User: How does a small binder grip a surface where positively charged side chains surround a mix of polar and hydrophobic groups? The target is a Clostridium protein of the 2',5' RNA ligase family, and the binder is a 75-residue minibinder.

Target: MDRYVIVNILSGEALKLHEKIVEDVCFKFNVQRQKLPGHITLKAPFETNNIDRIEEVIKAFCNQNSKAPIKIEGINHFRNNVIYMDIHPSREAIKLHENLYTELKKIDFLEWKPNESKNRTFHSTIVSRRIQKKFDDIWNYVNNYNFSFDSYIDNITIMKWTNYRWQTYKKFKL

Starting binder: MVDLDNFRSDDPFLREAHALVEDLRERRRNGDGDDDYDEFDEAEDADLIRRAEAAARGDGERGRISRALLARAAE

Predicted complex (target, then binder):
Amino acid sequence: MDRYVIVNILSGEALKLHEKIVEDVCFKFNVQRQKLPGHITLKAPFETNNIDRIEEVIKAFCNQNSKAPIKIEGINHFRNNVIYMDIHPSREAIKLHENLYTELKKIDFLEWKPNESKNRTFHSTIVSRRIQKKFDDIWNYVNNYNFSFDSYIDNITIMKWTNYRWQTYKKFKL
Amino acid sequence: MVDLDNFRSDDPFLREAHALVEDLRERRRNGDGDDDYDEFDEAEDADLIRRAEAAARGDGERGRISRALLARAAE
């Protein structure tokens, strides 16, 4: 059994800004960064010995769908546990994710978290690992970043947990 | 007997495993739910638990401490 996740890897200015904020916050507050590039999670981590079936579904999906617009604007949080870049999906991006969810649900061996639904809040995590004691300080600092720009969900990328980090297994362009 | 309340180790793995166990205990003490945590951190934590379980089968210091840490996590 190997562990995988399905994400959109941020690109262009979105990736650069995400990296800047993460490096700034992690250095200033001495907190640990995530072990992968800036991303938007499309399917929560799962384990399987049959990734080929999932590759086939995603490949076909990407051949039948197109990249979808999003707006990246502001910073938000889930309680005191996660601080993230806020992602405001277009109607097309919401539909893209709902359609991907529907196709993946047809795969009988695929694992799903209890609260995982097609109504997922789009976000790109800045920091989350053991930040509770520093949350107020981090939030007050990072909430001063001001940005608003357009981007896209333009890839569906399978990441594999290998050697204690997430590595790109297969990237599918939309 | 391993003193997990004043734990020190030169082994980075054991330091990380101890930090995770203390974090999990704090979450239970505060009544925090799992739904509010990042799924990548959950995946990393699951991996660290699996590594501790593998180490716990060993006979050395890493095995002994790993068994103590897993017992504390289950409390």

Expert: It has to repay the cost of stripping water from those groups by giving them suitable partners. The structures, and whether binding rises or falls, are computed predictions that no measurement has confirmed. Each candidate mutates the reference, the best binder so far, and is compared with it.

User: What does L to A at position 20 do?

Expert: It is predicted to be advantageous and becomes the reference. Both side chains, in the first helix, only graze target R130. Elsewhere, binder D23 gains a salt bridge to R130, and binder D35 gains contacts with target F78 and T121, so the benefit may be indirect.

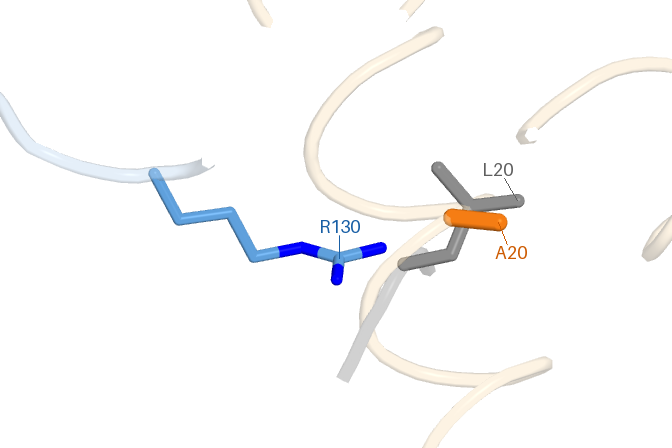
L to A at position 20 near target R130, with the old side chain gray, the new one orange and the target blue. Here and below, any dashes link polar atoms that lie close in one sampled model; the text counts only contacts that most of the models share.

User: And N to R at position 30?

Expert: Predicted affinity is higher, and the mutation is kept. Binder N30, in the first helix, has no lasting contact, whereas arginine hydrogen-bonds to target N80. Binder D32 also gains packing against target R79 and a hydrogen bond to N81. These gains seem to outweigh some lost loop contacts and the nearby positive charge of R79.

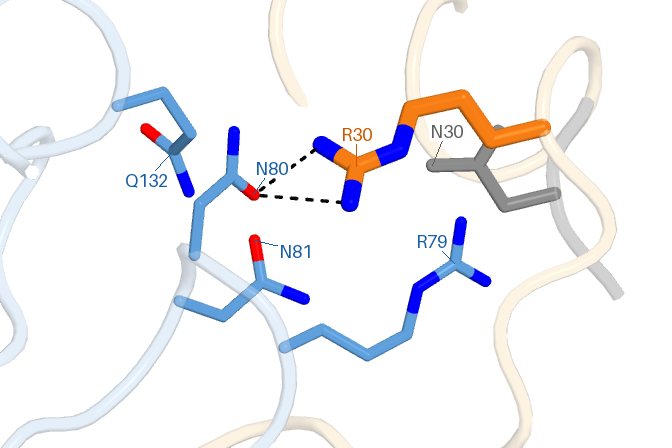
N to R at position 30, with target R79, N80, N81 and Q132.

User: What about D to N at position 41 with D to S at position 47?

Expert: The pair is predicted to be severely damaging and is dropped. In the second helix, binder D41 hydrogen-bonds to target S128 and forms a salt bridge with R129, while binder D47 hardly reaches the target. The candidate has no reliable bound structure. Lost charge at 41 is a plausible cause, but neither mutation is isolated.

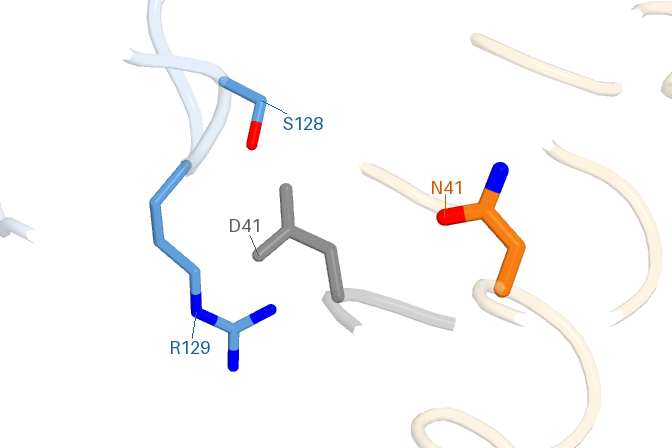
D to N at position 41, overlaid on the reference pose beside target S128 and R129.

User: How about Y to H at position 37 with E to D at position 39?

Expert: This is a much poorer predicted binder, so the reference stands. Binder Y37, in the loop, rests against target N81, and binder E39, in the second helix, pairs with target R120. A shorter acid might not reach, but the candidate's placement is too uncertain to say.

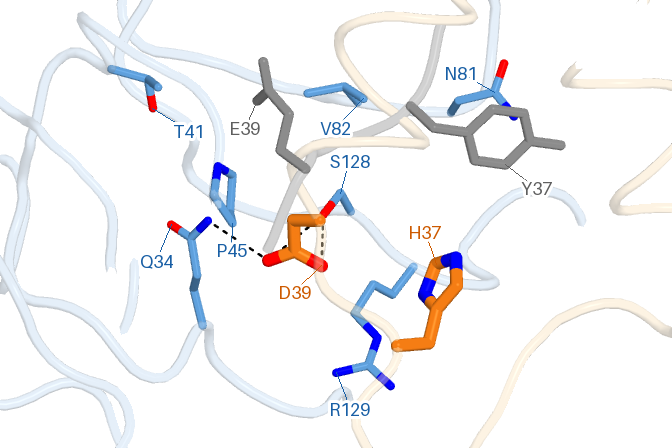
Y to H at position 37 and E to D at position 39, with target residues including P45 and N81.

User: And Y to T at position 37, alone?

Expert: Predicted affinity is far lower, and tyrosine stays. No dependable complex emerges. A small, branched side chain probably cannot replace the ring lying against target N81.

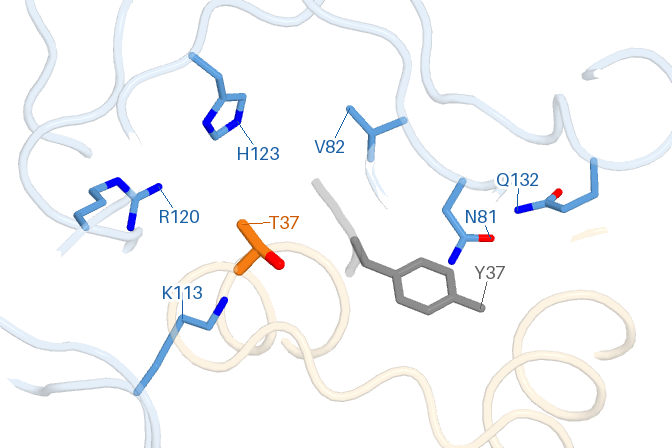
Y to T at position 37, overlaid on the reference pose near target N81 and V82.

User: What happens with D to L at position 41?

Expert: It is predicted to be strongly deleterious and is discarded. The binder cannot be placed reliably, and leucine can supply neither aspartate's hydrogen bond to target S128 nor its salt bridge to R129. This spot appears to need an acid.

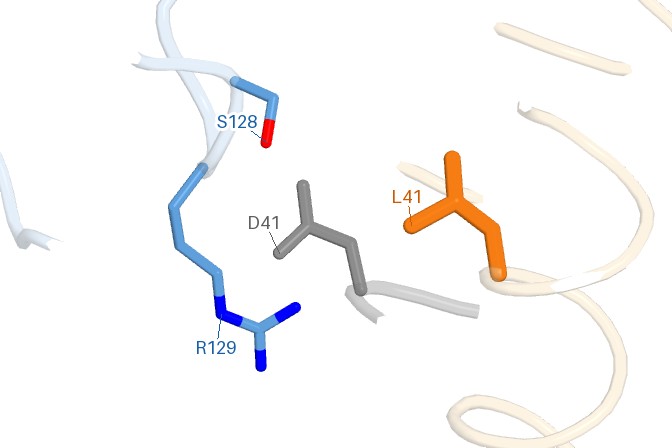
D to L at position 41, overlaid on the reference pose beside target S128 and R129.

User: What about D to L at position 34?

Expert: That is predicted to be neutral, leaving the reference unchanged. This loop residue trades contact with target K113 for P114 and N115, and binder D35 gains a hydrogen bond to N115. The original aspartate makes no salt bridge, which may explain why it is replaceable.

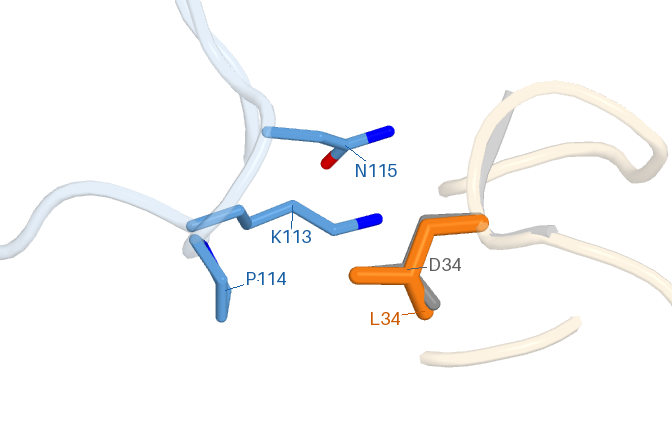
D to L at position 34, with target K113, P114 and N115.

User: How does R to N at position 30 fare with F to Q at position 40?

Expert: It is a far poorer predicted binder and is set aside. Binder F40, in the second helix, nestles among target V5, L36, H39 and W166. Glutamine keeps L36 and W166 and adds target Q34. The reversion at 30 gives up the hydrogen bond to target N80, and binder D32 and Y37 lose their contacts with target N81. Either mutation could contribute.

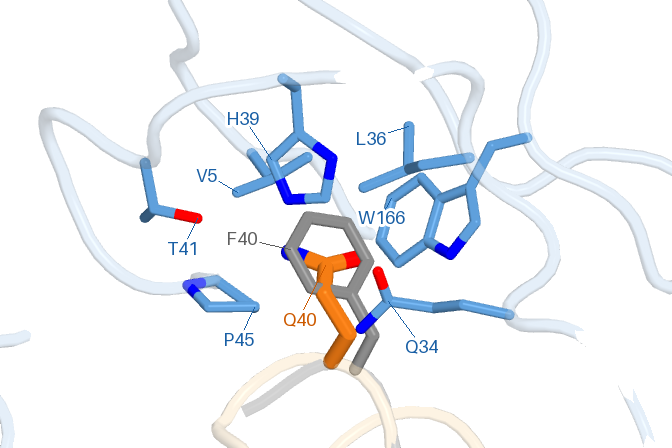
F to Q at position 40, with target residues including V5, Q34, L36 and W166.

User: And D to Y at position 36 with F to Q at position 40?

Expert: This pair is predicted to be tolerated, about level with the reference, and is not adopted. In the loop, binder Y36 keeps aspartate's contacts with target R79 and N81 and adds F78. Binder Q40 loses much of the ring's packing but hydrogen-bonds to target T41. Phenylalanine thus seems dispensable in some settings, though tyrosine may be compensating.

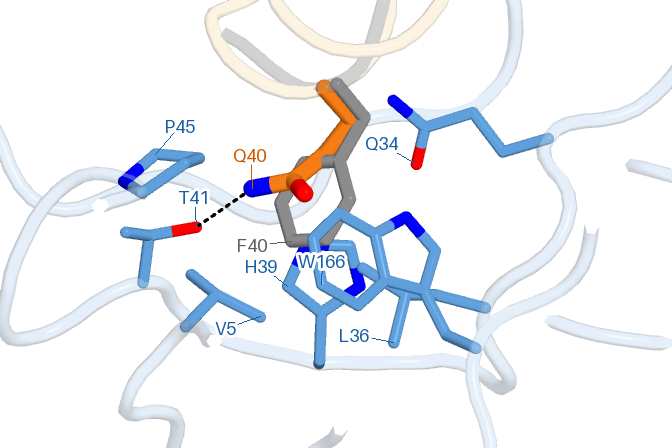
F to Q at position 40, with target residues including Q34, L36 and T41.

User: What does D to Q at position 35 do?

Expert: Predicted affinity is essentially unchanged, and the reference stays. Either loop residue only brushes target F78 and N115, so little seems to be at stake.

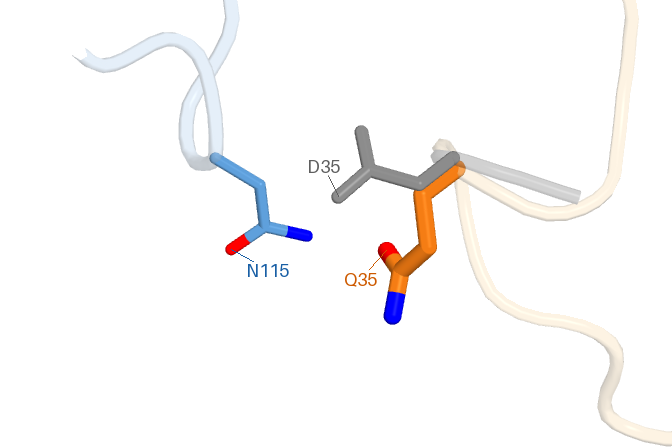
D to Q at position 35, beside target N115.

User: And Y to S at position 37?

Expert: It is predicted to be highly damaging and is dropped. Serine, like threonine, yields no trustworthy complex. A hydroxyl alone apparently cannot stand in for the tyrosine against target N81.

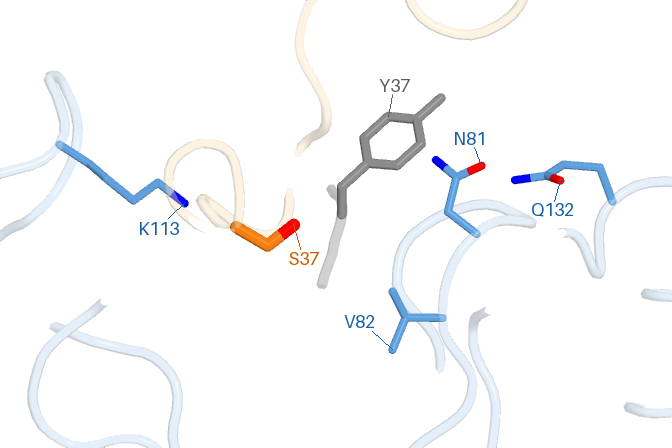
Y to S at position 37, overlaid on the reference pose near target N81 and V82.

User: What about R to F at position 50?

Expert: Predicted affinity is much lower, so arginine remains. Binder R50, in the second helix, sits near the like charge of target R3 but forms a salt bridge with target E47. Losing that bridge may cost more than easing the repulsion gains, although the candidate's geometry is unresolved.

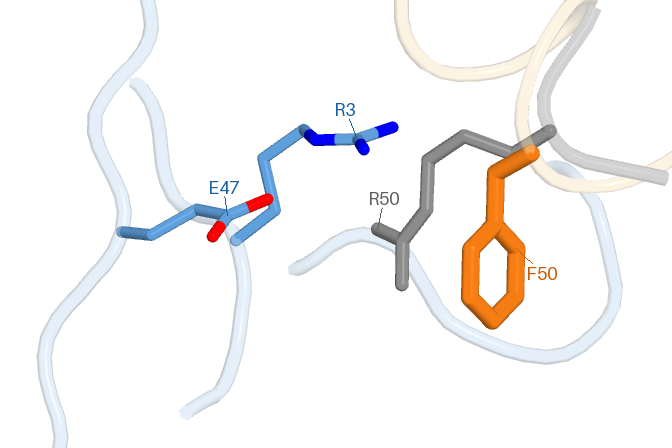
R to F at position 50, overlaid on the reference pose with target R3 and E47.

User: How does D to P at position 32 fare?

Expert: It is a poorer predicted binder and is not kept. Binder D32 ties the loop to target R79 by a salt bridge and to N81 by a hydrogen bond. Proline holds neither, and binder R30 loses its bond to target N80, suggesting that these neighbours support each other.

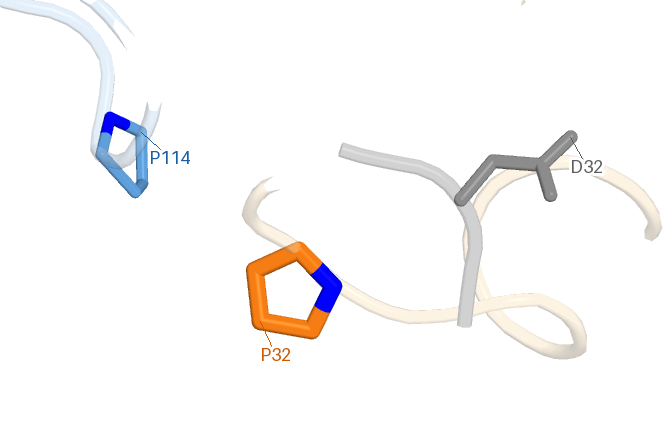
D to P at position 32 near target P114, with the old binder overlaid on the new pose.

User: And A to Y at position 19 with A to D at position 20?

Expert: Together they are predicted to be very deleterious, and both alanines stay. Binder A19 lies against target R130 and hydrogen-bonds to it through the backbone, while binder A20 scarcely touches it. Bulk or charge might disturb the first helix, but without a credible complex the cause is unclear.

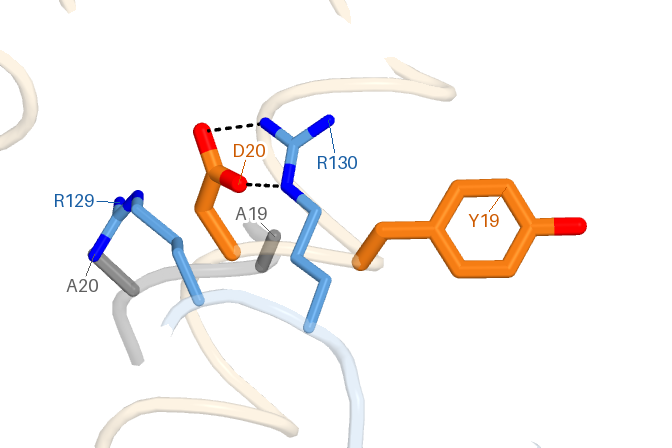
A to Y at position 19 and A to D at position 20, with target R129 and R130.

User: What about F to Y at position 40 with E to W at position 44?

Expert: Predicted affinity is far lower, and the reference holds. Binder E44, in the second helix, forms a salt bridge with target R129 and leans on W161. Tryptophan removes the charge and adds bulk, while tyrosine adds a hydroxyl to the ring near target V5 and L36. No convincing arrangement emerges to separate their effects.

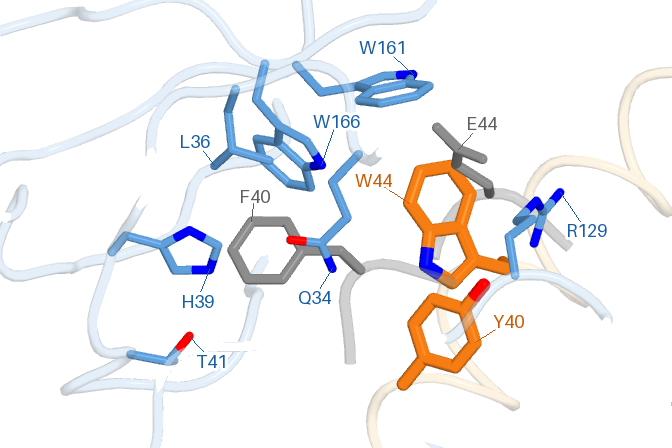
F to Y at position 40 and E to W at position 44, overlaid on the reference pose near target L36, R129 and W161.

User: And F to E at position 40 with E to L at position 42?

Expert: This is predicted to be beneficial and becomes the reference. Binder E40 still touches target V5 and L36, loses W166, and hydrogen-bonds to H39 and T41. Binder L42 gives up glutamate's salt bridge with target K113 and finds no stable partner, while binder D38 gains contacts with target V82 and H123. Glutamate may satisfy polar groups that phenylalanine cannot, but the credit belongs to the pair.

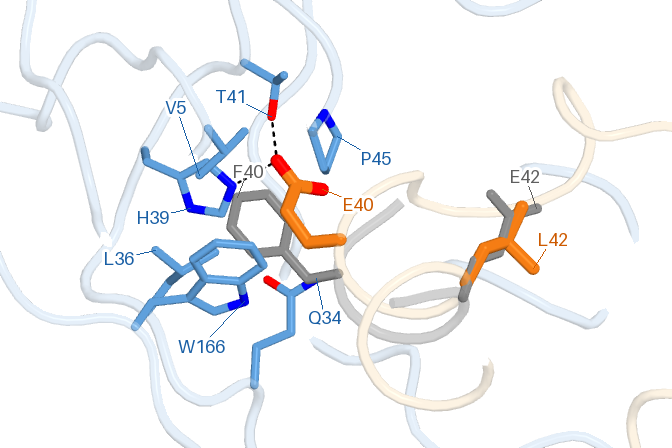
F to E at position 40 and E to L at position 42, with target residues including V5, L36, H39 and T41.

User: Which design is best overall?

Expert: That candidate, a far better predicted binder than the start. It carries A20, R30, E40 and L42.

Final binder: MVDLDNFRSDDPFLREAHAAVEDLRERRRRGDGDDDYDEEDLAEDADLIRRAEAAARGDGERGRISRALLARAAE

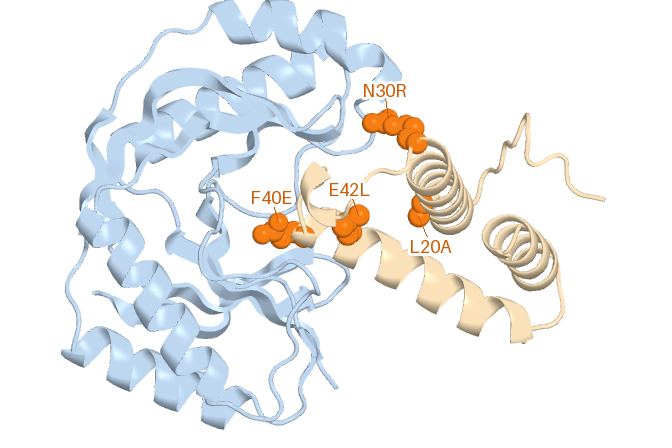
The final complex, with the target pale blue, the binder pale orange and side chains that differ from the start as orange spheres.

User: What does this target want from a binder?

Expert: The predictions favor well-placed acids facing its arginines: binder D41 and E44 at target R129, binder E39 at target R120, binder D32 at target R79, and binder E16, D23 and D45 around target R130. They also favor arginine at binder positions 30 and 50, reaching target N80 and E47 respectively, tyrosine at 37 against target N81, and alanine at 20. Binder D38 and E40 supply hydrogen bonds to the target's strands, although the advantage of E40 appears only alongside L42.

Binder positions 34 and 35 look permissive. The changes to avoid, on these predictions, are shrinking binder Y37, removing the charge at 41 or 50, and putting proline at 32. Bulky aromatics at 19 and 44 are also suspect, though that evidence comes only from paired mutations.